Scientist: What is the target, and where does the binder sit?

Colleague: The target is a bacterial chorismate mutase, an enzyme of aromatic amino acid synthesis. The site is mostly helical, running from Q42 to L64, with L66 and P67 in a loop and R73 on another helix. Greasy residues such as C53, I57, V60 and L64 lie among charged ones: R50, E56, K61 and R73. Everything here, structures and outcomes alike, is a model's prediction that no experiment has checked.

Scientist: These are the starting sequences.
Target: MAEKRDLKAVPEVKASAAKAQATSGEGAIDEWRRRIDAIDEQLMRLLNSRSACAVEIGKVKRSLGLPVYSPEREAWILERVMRENPGPLDPTAVRRVFERIIDESRRLERLAVDQEKKEPKE
Starting binder: GSSDDDDDEDIEDELDAIEFTIMELMADAAENGDPEAFDRAWAAFQRILDEFIERYLRRRRGS

A model of the two together, with the target as the first chain:
Amino acid sequence: MAEKRDLKAVPEVKASAAKAQATSGEGAIDEWRRRIDAIDEQLMRLLNSRSACAVEIGKVKRSLGLPVYSPEREAWILERVMRENPGPLDPTAVRRVFERIIDESRRLERLAVDQEKKEPKE
Amino acid sequence: GSSDDDDDEDIEDELDAIEFTIMELMADAAENGDPEAFDRAWAAFQRILDEFIERYLRRRRGS
């Protein structure tokens, strides 16, 4: 009867025990793979949200007649991520990742500006 | 008279603060697997930006 229908809600390390059918190391490896997949999902979601925020900020700056590119802000971001990096990634590795994130965000912002030029409602 | 340079820096600082706050809320929602909180943070971002633009443009027009 009543299988594993939420008898409790203690989501500690034991939270994965409900699926702990692992008979050896195989189940543990599958567990880590699922955690990595979930992390990748979160990363994709956050990267897109970050880029969407950048696009919206760019629209605001354009509406106010302000320059969209801010090398000072980009340098500040890179400095902050290296300084606040808890590891285990090396600070230089984190910087390289963020440089690529910023590059792609700038590309998206440029595409958004180009799209507005093609469809001026003005 | 006043300097327009101070107004530009205030705008950048305010936009930075808005973005920082929203990104922090979004990161928290993503970490907790809470898409509803994520959507609420995004909606708040849009409202705050709209109000910011309207305030700024009214000030420039009224000046």
The binder is a minibinder that meets the site with two helices. The first mutation is I to V at position 53, on helix 2. What does I53 touch?

Colleague: It packs against the target's V60. The variant outperforms the starting design in silico, so V53 is carried forward. V53 still packs against V60. Valine is slightly smaller and equally greasy, which may suit the spot, but the contacts alone don't explain the gain.

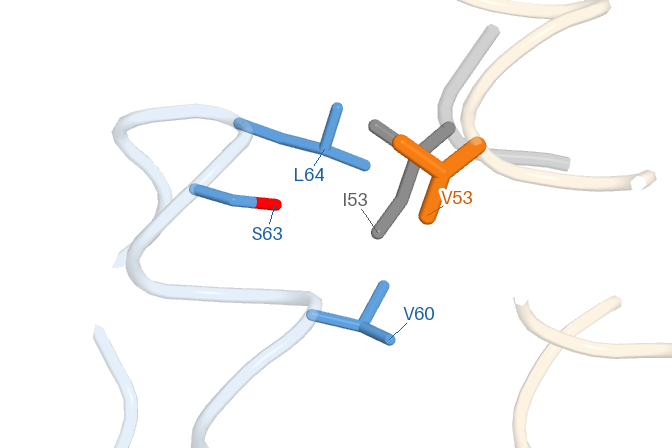
I to V at position 53, with the old side chain gray, the new one orange, and target residues V60, S63 and L64 blue. These views use one predicted model apiece and draw its polar contacts as dashes; the text goes by what most predictions agree on, which may be fewer bonds.

Scientist: Next, three together: A to W at position 27, W to L at position 42 and Y to M at position 56.

Colleague: In the incumbent, A27 makes only slight contact with target L46, W42 lies against A52, C53 and E56, and Y56 packs on L64. Predicted binding is weaker for the variant, and the incumbent stays. The model gives no reliable placement for the new side chains. Losing the broad aromatic W42 may contribute, but the three mutations can't be separated.

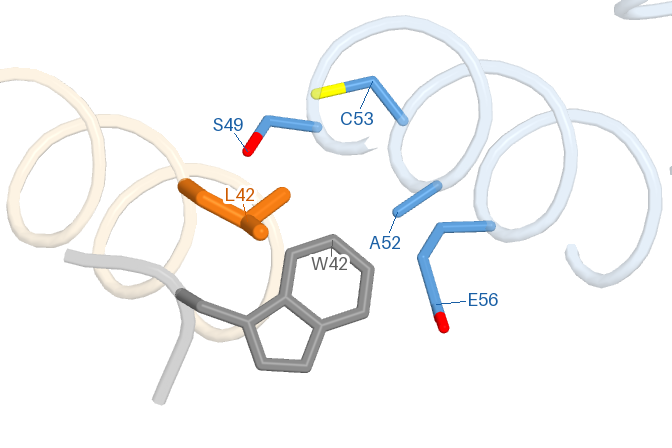
W to L at position 42, beside target residues S49, A52, C53 and E56.

Scientist: What about M to N at position 23, on helix 1?

Colleague: M23 packs against the target's R50 and C53. This variant underperforms in silico and is dropped. N23 has no lasting contact with the target, and binder E12 loses its salt bridge with K61. A likely reason is that asparagine is shorter and more polar than methionine, so it gives up greasy contact. Binder I22 does pick up C53, apparently without making good the loss.

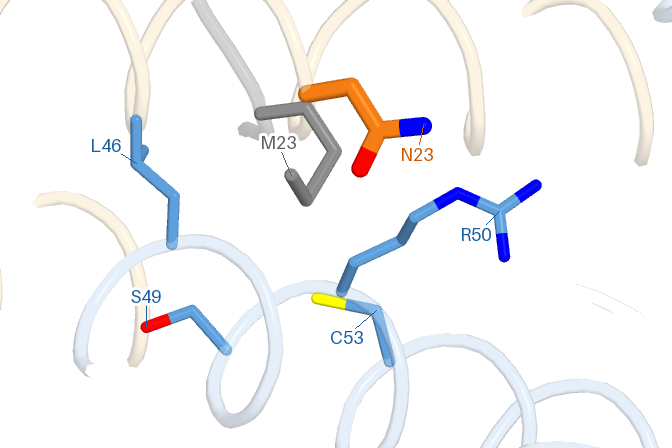
M to N at position 23, with target residues L46, S49, R50 and C53.

Scientist: Then F to K at position 45, on helix 2?

Colleague: F45 packs against target C53, E56 and I57. Computed binding goes down sharply, and the incumbent keeps F45. The model no longer finds a dependable pose. Lysine probably puts a charge where C53 and I57 favor a greasy ring, and having E56 nearby doesn't appear to compensate.

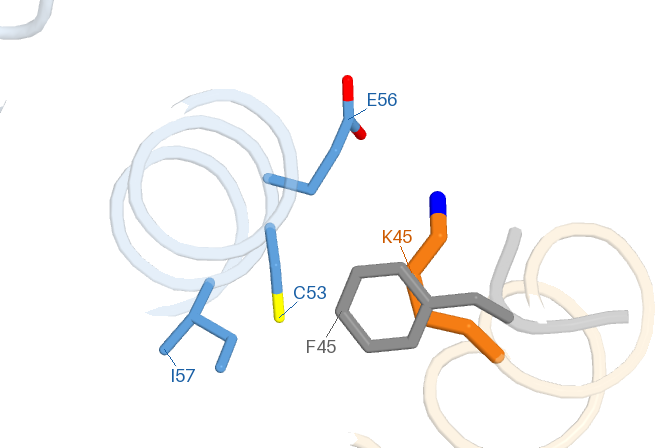
F to K at position 45, with target residues C53, E56 and I57.

Scientist: Now a pair further along helix 2: L to R at position 49 and F to D at position 52.

Colleague: L49 packs on target E56 and V60, while F52 only grazes L64. The pair is expected to hurt binding badly, so neither mutation is kept. No trustworthy arrangement of the variant emerges. Two charges replacing two greasy side chains is a plausible cause, though the result doesn't say which one matters more.

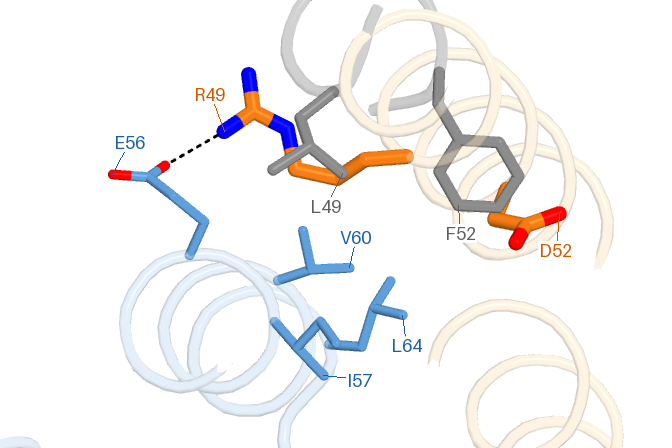
L to R at position 49 and F to D at position 52, near target residues E56, I57, V60 and L64.

Scientist: F to Y at position 38 is a gentler change. What does F38 do?

Colleague: It packs against the target's R45 and S49. Predicted binding is essentially unchanged, and the incumbent stays as it was. Y38 still packs on S49 and adds a hydrogen bond to it, but its contact with R45 goes, as does binder D8's contact with L66. Tyrosine keeps the aromatic ring, which may be why the swap is tolerated.

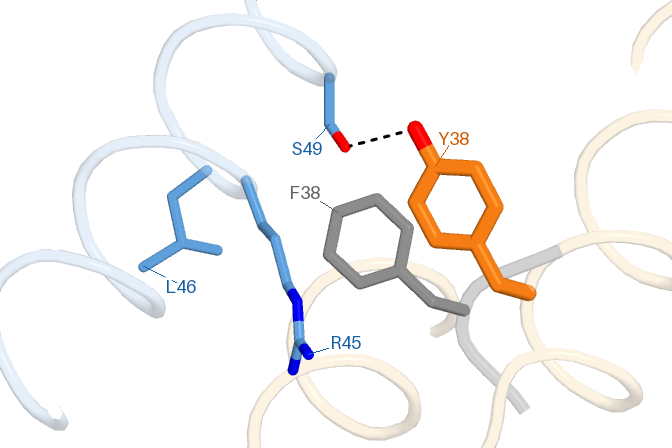
F to Y at position 38, with target residues R45, L46 and S49.

Scientist: Two on helix 1: E to M at position 12 and M to W at position 26.

Colleague: E12 packs on target K61 and forms a salt bridge with it; M26 packs on C53. The variant is predicted to bind less well than the incumbent, which is retained. M12 reaches K61 and L66 but can't keep the salt bridge. W26 covers S49 and C53, yet M23 loses C53, and F38 trades S49 for L46. The bulky tryptophan may be crowding its neighbors, but the pair leaves that open.

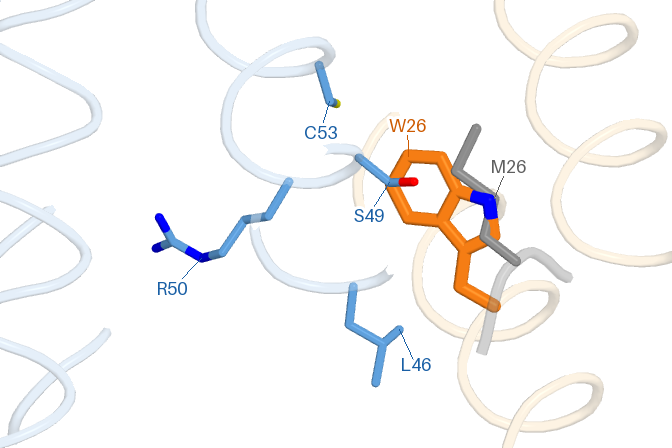
M to W at position 26, with target residues L46, S49, R50 and C53.

Scientist: Another triple: D to E at position 16, M to L at position 26 and F to L at position 38.

Colleague: D16 has a salt bridge with the target's R73, M26 packs on C53, and F38 packs on R45 and S49. Computed binding falls a long way, and all three are set aside. The interface can't be modelled with confidence. Each swap looks mild, and D to E even preserves the charge, so the contacts don't identify the culprit.

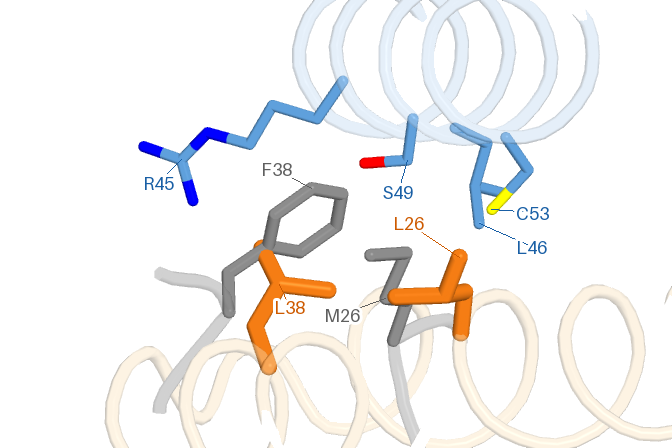
M to L at position 26 and F to L at position 38, with target residues R45, L46, S49 and C53.

Scientist: And L to K at position 15?

Colleague: L15 packs against target I57, V60 and K61. The variant does far worse than the incumbent in silico, so L15 stays. Its pose is too uncertain to read contacts from. The probable problem is a positive charge placed among greasy residues and next to K61, which is also positive.

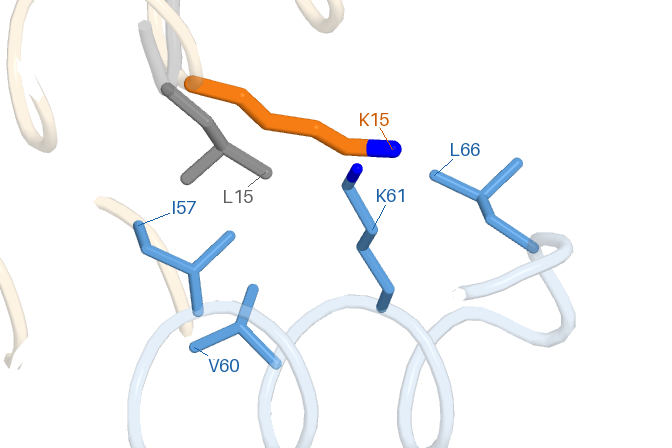
L to K at position 15, the variant laid onto the earlier design's pose, with target residues I57, V60, K61 and L66.

Scientist: Next, E to I at position 19, F to W at position 38 and L to V at position 57.

Colleague: E19 packs on target C53 and I57, F38 on R45 and S49, and L57 on L64. Together the mutations are expected to hurt, and the incumbent is unchanged. I19 keeps I57 but not C53. W38 packs on S49 and hydrogen-bonds to it, losing R45, and V57 has no stable contact. Valine's smaller size may explain that last loss, but no single mutation can be blamed for the outcome.

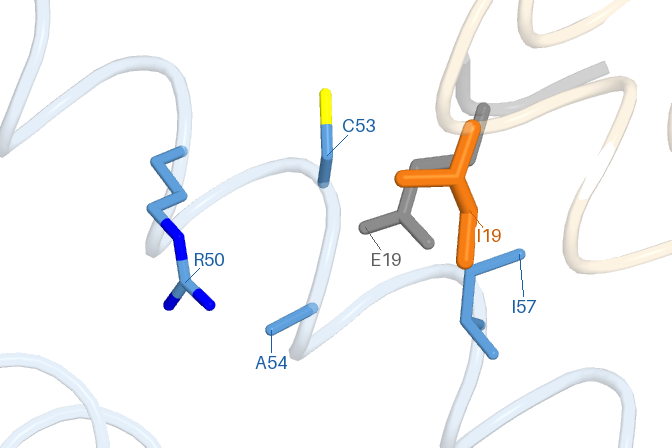
E to I at position 19, with target residues R50, C53, A54 and I57.

Scientist: M to Q at position 23, Q to N at position 46 and L to V at position 49?

Colleague: M23 packs on the target's R50 and C53, Q46 brushes E56, and L49 packs on E56 and V60. Predicted binding is much weaker, so none is adopted. With no reliable pose for the variant, the cause stays unresolved among the three.

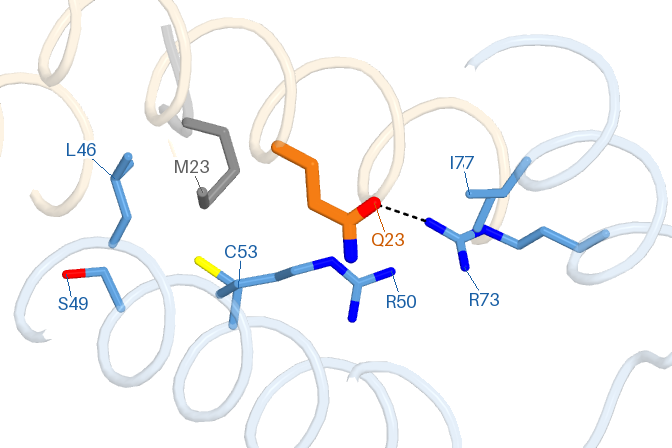
M to Q at position 23, with target residues L46, S49, R50, C53, R73 and I77.

Scientist: Position 42 again, W to Y this time, with F to Q at position 52.

Colleague: W42 still covers target A52, C53 and E56, and F52 lightly touches L64. This variant trails the incumbent in silico and is not kept. The model can't place the new side chains securely. Tyrosine is aromatic but smaller than tryptophan, and glutamine is polar where phenylalanine was greasy; either could be responsible.

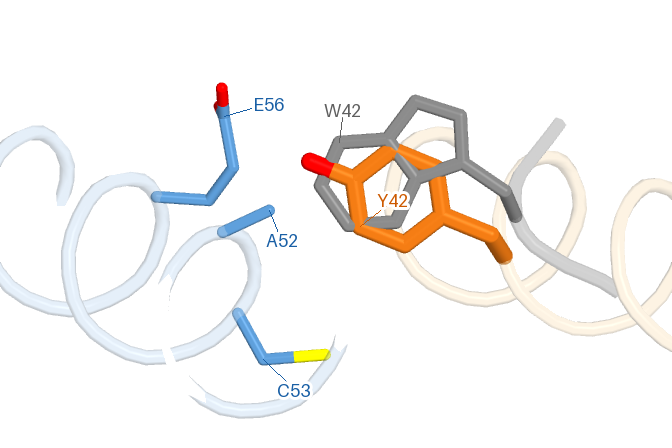
W to Y at position 42, with target residues A52, C53 and E56.

Scientist: Now F to D at position 20, with Y to I at position 56.

Colleague: F20 packs against the target's R80, and Y56 against L64. The pair outperforms the incumbent in silico, so D20 and I56 are carried forward. D20 forms salt bridges with R73 and R80, I56 still packs on L64, and binder R60 gains a hydrogen bond to L64's backbone. E12 loses its salt bridge with K61. An acid facing two arginines is a sensible charge match, though the two mutations weren't tested apart.

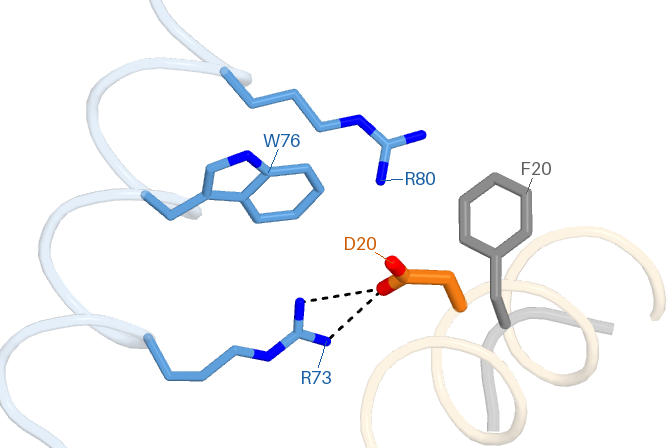
F to D at position 20, with target residues R73, W76 and R80.

Scientist: E to L at position 12 comes with M to N at position 23, which was tried earlier by itself. What now?

Colleague: E12 now has only light contact with target L66 and P67, while M23 packs on R50 and C53. Computed binding goes up, and L12 and N23 join the incumbent. L12 packs on K61, L66 and P67; N23 just skims R50. Greasy leucine probably suits L66 and P67 better than a charged glutamate. N23 did worse alone in an earlier background, so L12 may be carrying the pair, but that isn't shown.

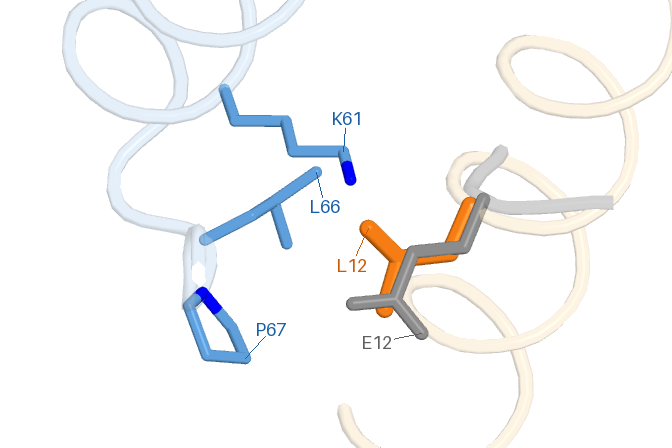
E to L at position 12, with target residues K61, L66 and P67.

Scientist: D to K at position 16, with I to V at position 18?

Colleague: D16 holds a salt bridge with target R73, and I18 makes slight contact with I57. The variant is predicted to bind far less well, so both original residues stay. The model offers no firm pose. Lysine would set one positive charge against another at R73, a likely source of trouble, although I to V isn't ruled out.

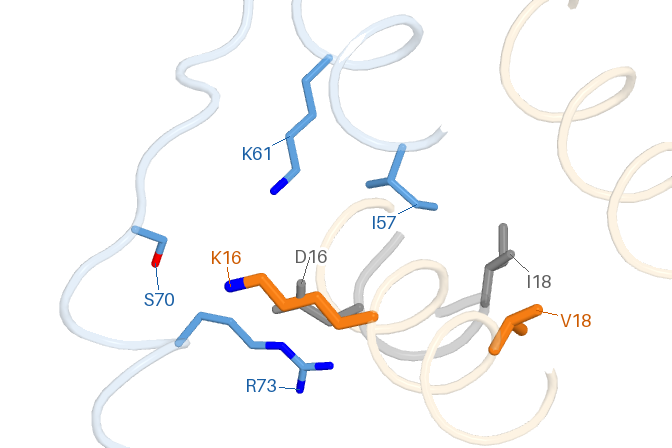
D to K at position 16 and I to V at position 18, the variant laid onto the earlier design's pose, with target residues I57, K61, S70 and R73.

Scientist: Three on helix 1: D to I at position 10, M to L at position 26 and A to I at position 30.

Colleague: D10 has no steady contact with the target, M26 packs on S49, and A30 packs on L46. Predicted binding is stronger, and all three are carried forward. I30 covers both R45 and L46, probably because isoleucine is larger than alanine. L26 touches S49 and C53 only lightly, and I10 still contacts nothing steadily. E19 loses a salt bridge with R73. I30 offers the clearest new contact, but credit belongs to the set.

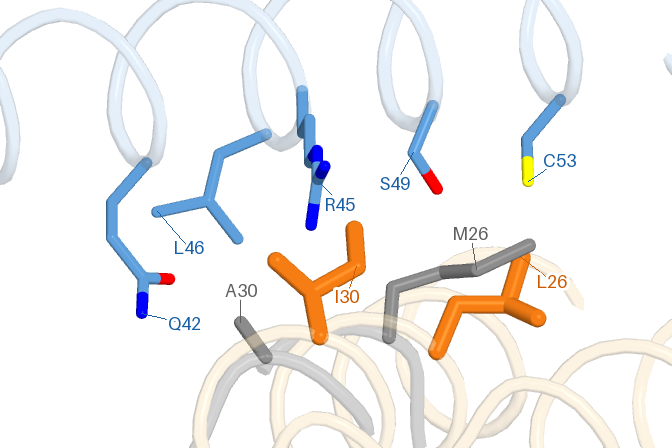
A to I at position 30 and M to L at position 26, with target residues Q42, R45, L46, S49 and C53.

Scientist: I to S at position 22?

Colleague: I22 packs against the target's C53. The variant comes out level with the incumbent, which keeps I22. Small, polar S22 has no steady contact with the target, so the I22 contact appears to contribute little to the prediction.

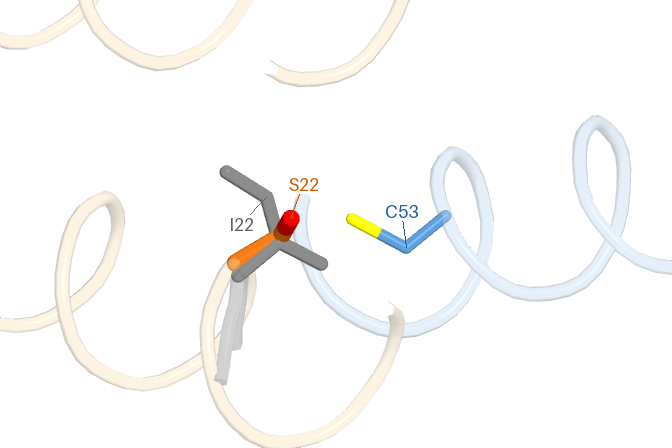
I to S at position 22, with target residue C53.

Scientist: And L to Q at position 26?

Colleague: L26 lightly touches target S49 and C53. Computed binding barely moves, so L26 remains. Q26 hydrogen-bonds to S49, but N23 loses C53 and Q46 loses its hydrogen bond to E56. The polar gain may simply be offset by those losses.

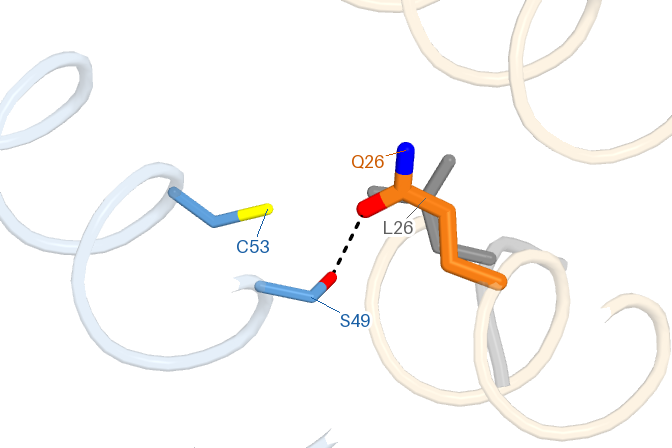
L to Q at position 26, with target residues S49 and C53.

Scientist: N to L at position 23, with R to K at position 60?

Colleague: N23 packs on the target's C53. R60 packs on L64 and hydrogen-bonds to its backbone. The variant underperforms in silico, and the incumbent stands. L23 packs on both R50 and C53, but K60 has no lasting contact. Losing R60's hold on L64 could outweigh what L23 gains, though the pair doesn't prove it.

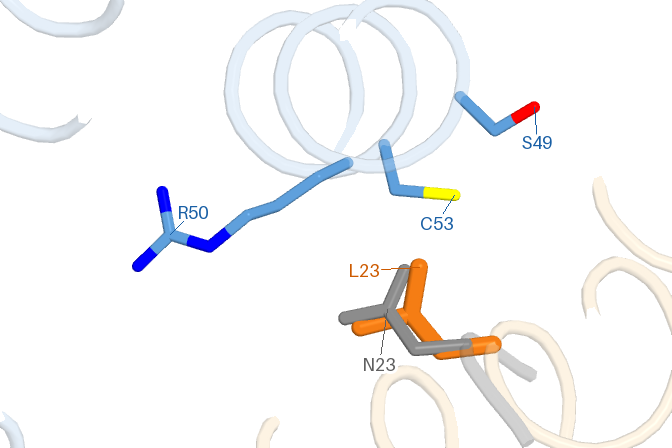
N to L at position 23, with target residues S49, R50 and C53.

Scientist: So which design is best overall?

Colleague: The incumbent at this point, carrying I10, L12, D20, N23, L26, I30, V53 and I56. It is predicted to bind far better than the starting design.
Final binder: GSSDDDDDEIILDELDAIEDTINELLADAIENGDPEAFDRAWAAFQRILDEFVERILRRRRGS

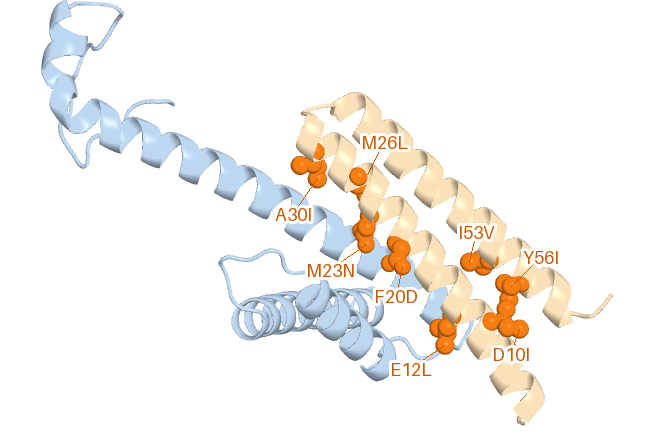
The whole final complex, with the target pale blue, the binder pale orange, and the side chains that differ from the start as orange spheres.

Scientist: What does this target want from a binder?

Colleague: The predictions favor a greasy core. F45 and L15 have the clearest support, since lysine alone at either place is heavily penalized. Keep F45 against target C53, E56 and I57, and L15 against I57 and V60. L49 and W42 also look important, on E56 with V60 and on A52, C53 and E56, but their replacements were always tested in combination. Position 53 favors a compact greasy residue, with valine ahead of isoleucine on V60.

Around that core, match the target's charges. Acids at 16 and 20 suit the arginines, R73 above all, while lysine at 16 looks risky. Greasy side chains at 12, 30 and 56 fit L66, L46 and L64, though each arrived with other mutations. R60 seems worth keeping for L64's backbone.

Some positions are forgiving: 38 accepts tyrosine, 22 accepts serine and 26 accepts glutamine with little predicted change. Position 23 depends on its surroundings, as asparagine loses alone but wins beside L12. Above all, avoid putting charge into the greasy core, and don't count contacts as proof: several variants gain one and still fall behind.